The target is PurS from Chloroflexota, a subunit of phosphoribosylformylglycinamidine synthase, an enzyme of purine biosynthesis.

Target sequence: MELNMQIKANIYISLKPSVSDPQGLTISQSLQQLGFNGINSVRAGKYIEVTIESPSMKYAEDEINQMCEKLLANPIIEHYKFDLIASD

Starting nanobody (VHH) sequence: DVQLVESGGGLVNPGGSLRLSCAASGRTSSIYKIGWFRQAPGKEREFVVAIYYDGSTSDAVSLEGRFTISRDNAKNTVYLQINSLRPEDTAVYYCASQLKGGYYPGNGPENFAYWGQGTLVTVSS

Here is the predicted structure of the unmutated complex.
């Protein structure tokens, strides 16, 4: 039986700075209407949690990166970062 | 605030072997992985090999397994074993670290926060 560890990936996905964010603009306008007048900008993004079984941190890093590249993020308009936490 | 100090560089003959050391100090329990990079004259810094805090490793495919990374946890030291040395391996070799809780899109030099001063490896032609 191979030794596997359970790893939680906390994945943060956001639009690249040069990409227009209509959702962020709408949120900013609504916050201003609610009286939050010091807002310079609002950018909306995604937070995704993935739990996997993995034989190693290297394998987990590669797998989560592939998930982000193939599905979780759109690499044309988004960048992503993630943390990996091994659980016990 | 991790400090890294490389040692072990020198002049070697083609076909020879060399072991480089990277001594880590400071917040070493916070290290996620340590990587070795090299920079030949006129070239950009390139990834060689890395070791993750659980002992797993990653290496550059183009180096054909000639570079092996290992670790001595008691000494907080990472080693790079270079075998079958070739003149094109001549470069300054750097160790670098990423901390836990960071951001991991790969082994590019921009992803490593702390760097050593480098150690020169010269392979005679």

The site includes a helix bearing M57, K58, E61 and N65, a strand running from Y80 to A86, and nearby M5 and S56. Numbering is sequential along each chain rather than by an antibody scheme. All structures and effects on binding are computed, and none has been tested experimentally. Each trial mutates the best nanobody so far, called the parent sequence.

Problem. Relative to the parent sequence, is K33->R + Y103->I predicted to bind more tightly or more loosely?

Solution. Neither; predicted affinity is about the same, and the parent sequence stays. In CDR1, K33 forms a salt bridge with target E61, which arginine only grazes. In CDR3, Y103 rests against target K81, whereas isoleucine packs against target E61, F82 and L84 and makes a backbone hydrogen bond with F82. Binder G102 adds a hydrogen bond to target D83. The loss and gains may cancel.

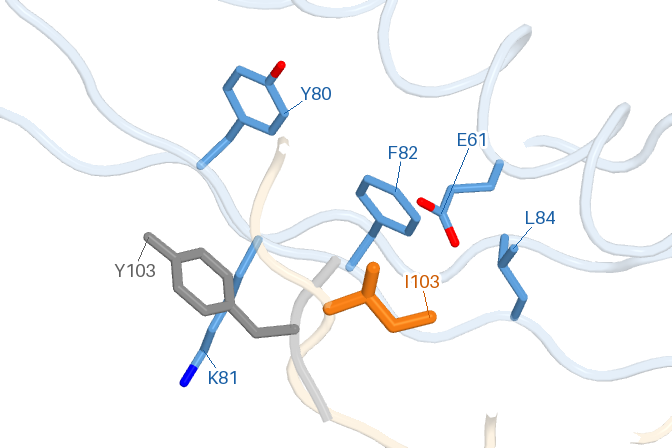
Y103->I near target E61, F82 and L84, with the old side chain gray, the new one orange and target residues blue. These views use one predicted model apiece and draw its polar contacts as dashes; the text follows the consensus of the predictions, so the two can differ.

Problem. What happens to predicted affinity when S58->D + P105->I is introduced?

Solution. It holds roughly steady, and neither mutation is kept. In CDR2, aspartate retains serine's contact with target K58 and adds a salt bridge. In CDR3, P105 only brushes target N65, while isoleucine lies against target K81. Binder Y103 also reaches target Y12. These extra contacts bring no evident net benefit.

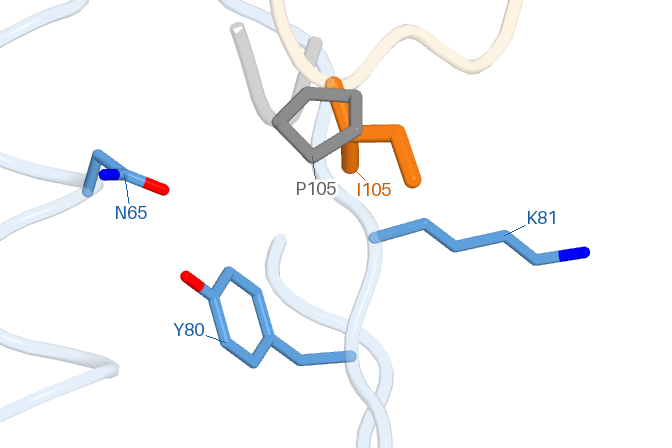
P105->I with target N65, Y80 and K81.

Problem. For Y52->G + S56->F + P105->Y, indicate the direction of any change in modeled binding.

Solution. Sharply downward, and the complex cannot be modeled reliably. In the parent sequence, CDR2's Y52 covers target M57, K58 and E61 and hydrogen-bonds to E61, while binder S56 bonds to the target K58 backbone. Removing the ring, replacing serine's hydroxyl with bulk, or enlarging the lightly engaged P105 could each contribute.

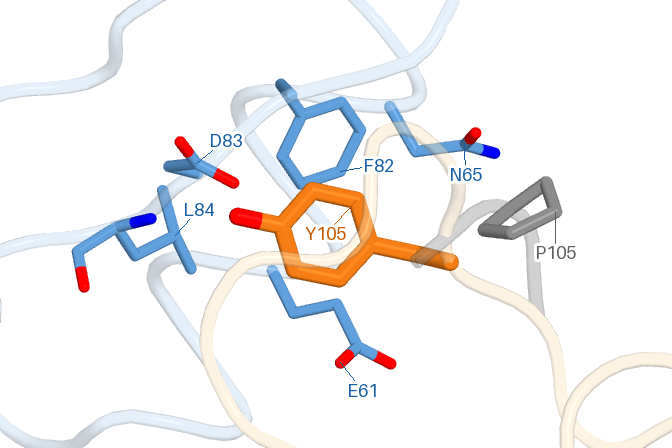
P105->Y laid onto the parent's pose, near target E61, N65 and F82.

Problem. Comment on whether K33->R alone favors or disfavors predicted binding.

Solution. It disfavors binding and is dropped. The salt bridge to target E61 dwindles to a marginal contact. Arginine keeps the charge, but its longer, flat-ended side chain apparently fits less well in this setting. By comparison, Y103->I seems to have offset this cost in the first trial.

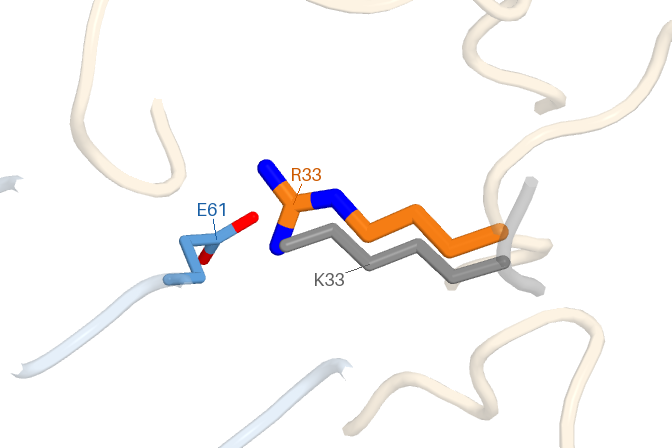
K33->R with target E61.

Problem. Is Y52->S + Y53->H expected to be a tighter or a looser binder?

Solution. Much looser, with no dependable model of the complex. Both CDR2 tyrosines lie against target M57, and Y52 also engages target K58 and E61. Smaller, more polar replacements probably cover the helix poorly, although their separate effects are unknown.

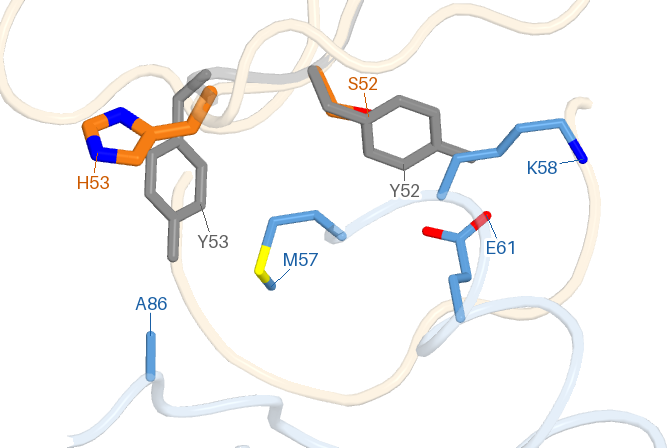
Y52->S + Y53->H laid onto the parent's pose, with target M57, K58, E61 and A86.

Problem. What happens to computed affinity with Y32->L?

Solution. It falls, so the parent sequence stands. CDR1's Y32 packs against target E61 and hydrogen-bonds to it. Leucine has no hydroxyl and only skims target M57. New contacts from binder Y104 to target Y80, and from the binder G106 backbone to target E61, apparently fail to compensate here.

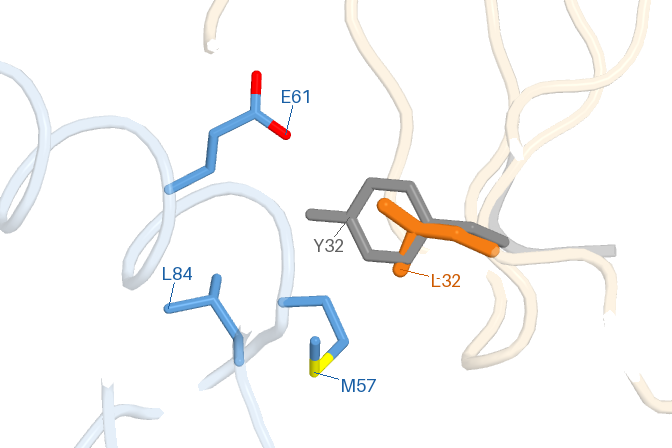
Y32->L with target M57, E61 and L84.

Problem. In which direction, if any, does Y103->E move predicted binding?

Solution. There is no clear change, and the mutation is not kept. Tyrosine's packing against target K81 gives way to glancing contacts with K81 and F82, and glutamate forms no salt bridge. The tyrosine ring therefore seems to contribute little.

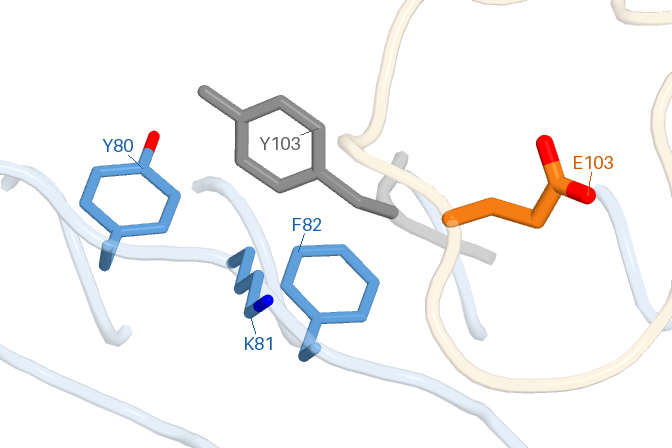
Y103->E with target Y80, K81 and F82.

Problem. Does G101->Y + Y103->I favor or disfavor modeled binding?

Solution. It favors binding, and this variant becomes the parent sequence. In CDR3, G101 hardly reaches target D83, but tyrosine packs against it. I103 leaves target K81 for F82, D83 and L84, pairing its backbone with that of F82. Binder Y32 gains contact with target L84, and the binder G102 and G106 backbones bond to target D83 and E61, respectively, though binder Y52 loses its bond to E61. A closer fit along the strand is a plausible cause, but neither mutation is tested alone.

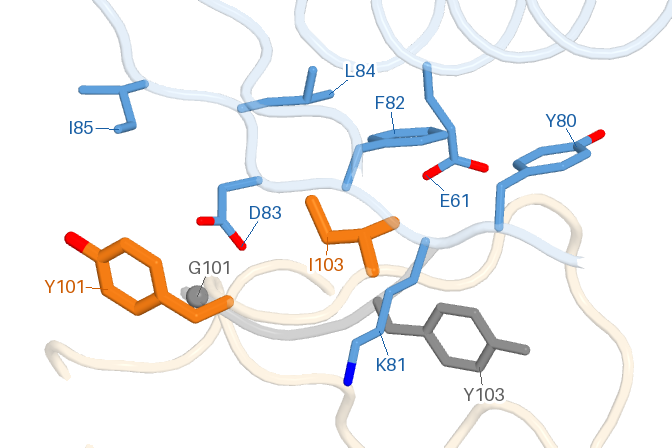
G101->Y + Y103->I along target Y80 to I85, with E61.

Problem. Relative to this new parent sequence, is K33->R predicted to be tighter or looser?

Solution. Far looser, so lysine stays. The salt bridge to target E61 disappears, and arginine finds no lasting partner. Binder Y52 regains its bond to E61, but binder I103 loses target D83, and binder P105 loses target N65 and F82. The disturbance seems to spread into CDR3.

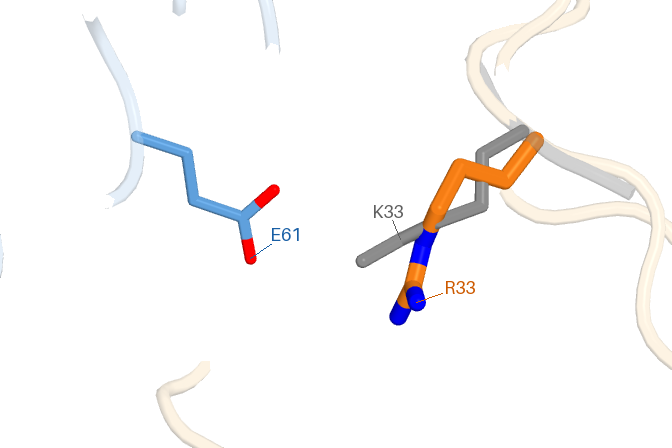
K33->R beside target E61.

Problem. What happens to predicted affinity when Y32->L is introduced into the current parent sequence?

Solution. It rises, and the mutation is carried forward. Y32 contacts target M57, E61 and L84 and hydrogen-bonds to E61; leucine keeps only the hydrophobic contact with M57. Binder Y52 recovers its bond to E61, binder K100 pairs backbones with target L84, and binder Y101 reaches target I85. Meanwhile, binder P105 loses target N65 and F82, and binder G106 loses E61. Since this mutation was unfavorable earlier, the smaller side chain may help only by letting the altered CDR3 settle along the strand.

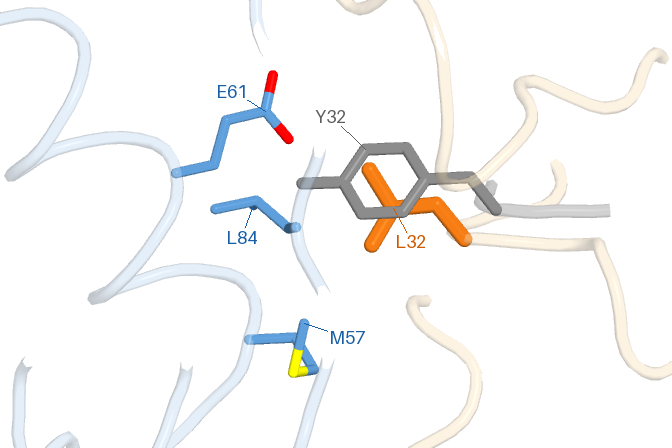
Y32->L beside target M57, E61 and L84.

Problem. For K33->R + G108->R, indicate the direction of any change in computed binding.

Solution. Steeply downward, and both are discarded. Position 33 loses its salt bridge to target E61, while CDR3 position 108 makes no persistent target contact as either residue. The lost bridge is a likely contributor.

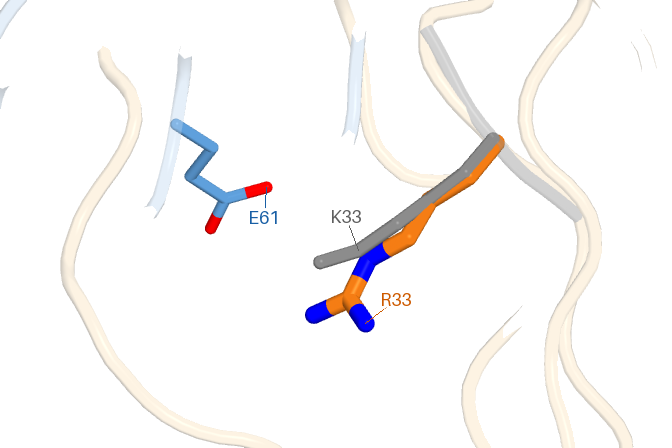
K33->R and target E61.

Problem. Comment on how K33->R by itself affects predicted binding in this parent sequence.

Solution. It disfavors binding and is set aside. Arginine makes only a faint contact with target E61 in place of lysine's salt bridge. The decline is milder than in the preceding trial, suggesting that G108->R adds a cost there.

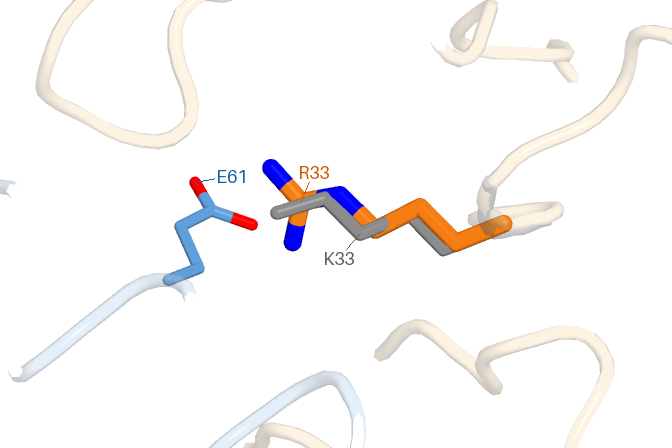
K33->R next to target E61.

Problem. Is T57->P + G102->L modeled as a tighter or a looser binder?

Solution. Looser, and the parent sequence is retained. CDR2 position 57 only grazes target K58 either way. L102 preserves glycine's backbone bonds to target F82 and D83 and adds packing against K81, and binder K100 reaches target M57. However, binder Y53, Y101 and I103 lose their contacts with target M57, I85 and D83, respectively. Either proline's rigidity or leucine's bulk could be shifting the loops.

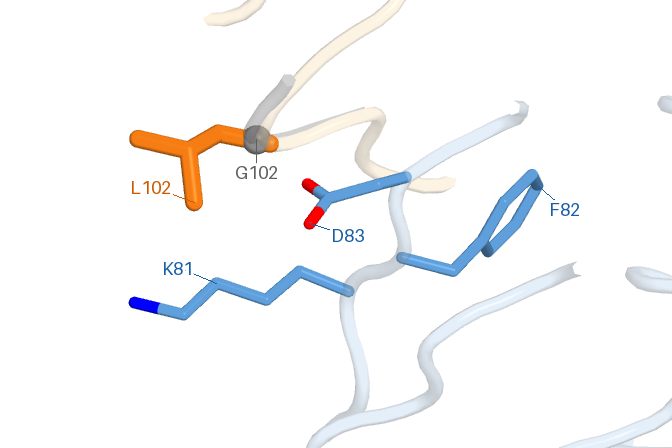
G102->L with target K81, F82 and D83.

Problem. What happens to expected affinity with K33->H?

Solution. It drops steeply, and no trustworthy binding arrangement emerges. Histidine is shorter than lysine and mostly uncharged at neutral pH, so it probably cannot replace the salt bridge to target E61.

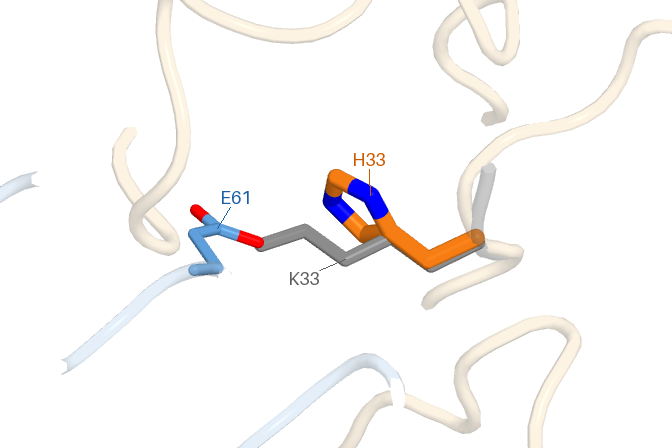
K33->H laid onto the parent's pose, with target E61.

Problem. Which way, if either, does K33->R + G108->R + F112->Y shift predicted binding?

Solution. Upward, and all three enter the parent sequence. Arginine now maintains the salt bridge to target E61, and binder P105 gains packing against target E61, N65 and F82. Neither position 108 nor 112 in CDR3 has a steady target contact, before or after. Yet F112->Y is the only difference from the much poorer K33->R + G108->R variant, so it makes the difference in this combination. It may help position R33 or CDR3 from within the nanobody, though the target contacts do not show how.

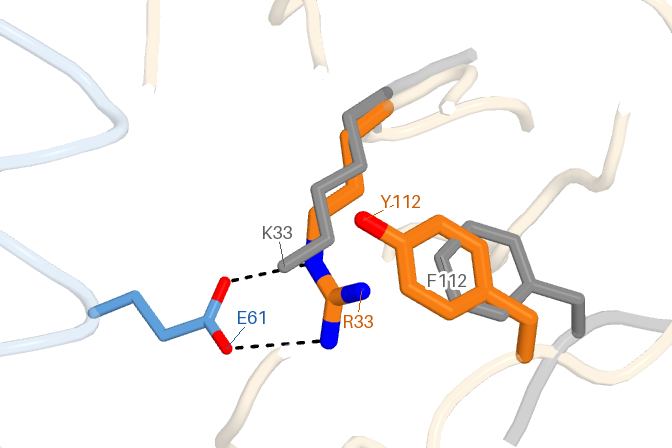
K33->R + F112->Y with target E61.

Problem. Does L32->R favor or disfavor computed binding?

Solution. It strongly disfavors binding, leaving no reliable model of the complex. Leucine rests against target M57. A long, charged side chain probably suits this hydrophobic contact poorly, even with acidic target E61 nearby.

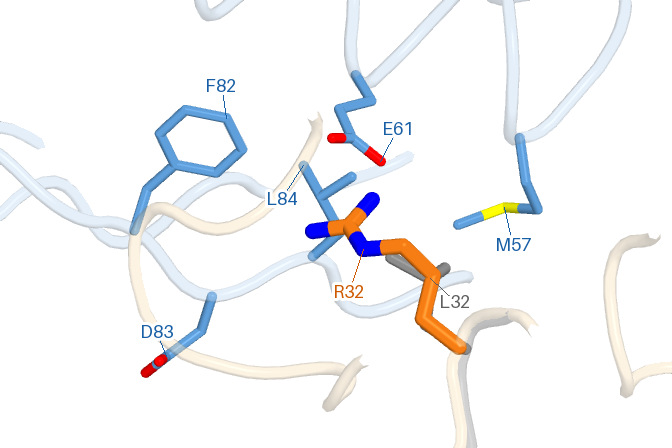
L32->R laid onto the parent's pose, near target M57, E61 and L84.

Problem. Is Y53->L predicted to bind more tightly or more loosely than the parent sequence?

Solution. Much more loosely, so tyrosine stays. Y53 packs against target M57, whereas leucine holds no steady contact. Binder D54 also loses target M5, and binder P105 and G106 lose target E61. Hydrophobicity alone seems insufficient; the ring's reach and shape probably matter.

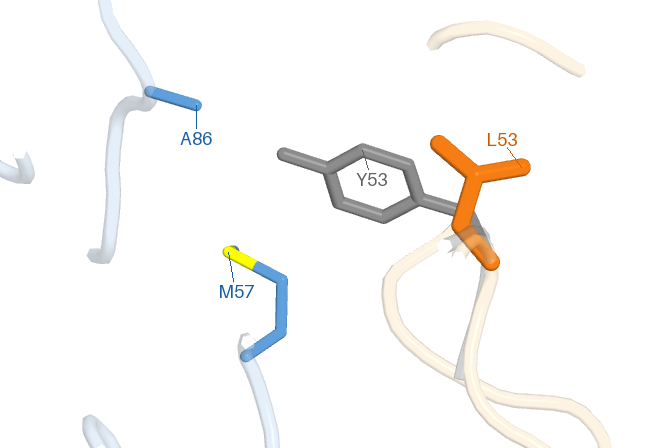
Y53->L with target M57 and A86.

The best design carries Y32->L + K33->R + G101->Y + Y103->I + G108->R + F112->Y. It is predicted to bind far better than the starting nanobody, and its interface is modeled with confidence.

Final sequence: DVQLVESGGGLVNPGGSLRLSCAASGRTSSILRIGWFRQAPGKEREFVVAIYYDGSTSDAVSLEGRFTISRDNAKNTVYLQINSLRPEDTAVYYCASQLKYGIYPGNRPENYAYWGQGTLVTVSS

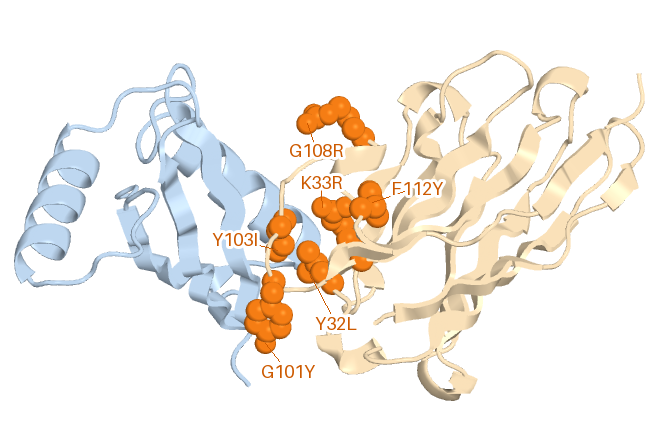
The whole final complex, with the target pale blue, the binder pale orange and side chains that differ from the start shown as orange spheres.

Against the target helix, the predictions favor a positive residue at binder position 33 that actually reaches target E61: lysine, or arginine when accompanied by R108 and Y112. They also favor tyrosines at binder positions 52 and 53 around target M57, with binder D54 and S56 bonding to the helix backbone. Leucine is preferred at binder position 32, but only with the altered CDR3.

Along the target strand, they favor backbone pairing from binder K100, G102 and I103 to target F82 and L84. An aromatic ring at binder position 101 covers target D83 and I85, and a branched hydrophobic side chain at 103 lies against target F82 and L84. The models argue against shrinking the CDR2 tyrosines, placing arginine at 32 or histidine at 33, and introducing R33 on its own. An added salt bridge is no guarantee of predicted improvement, and a mutation's value can reverse when the residues around it change.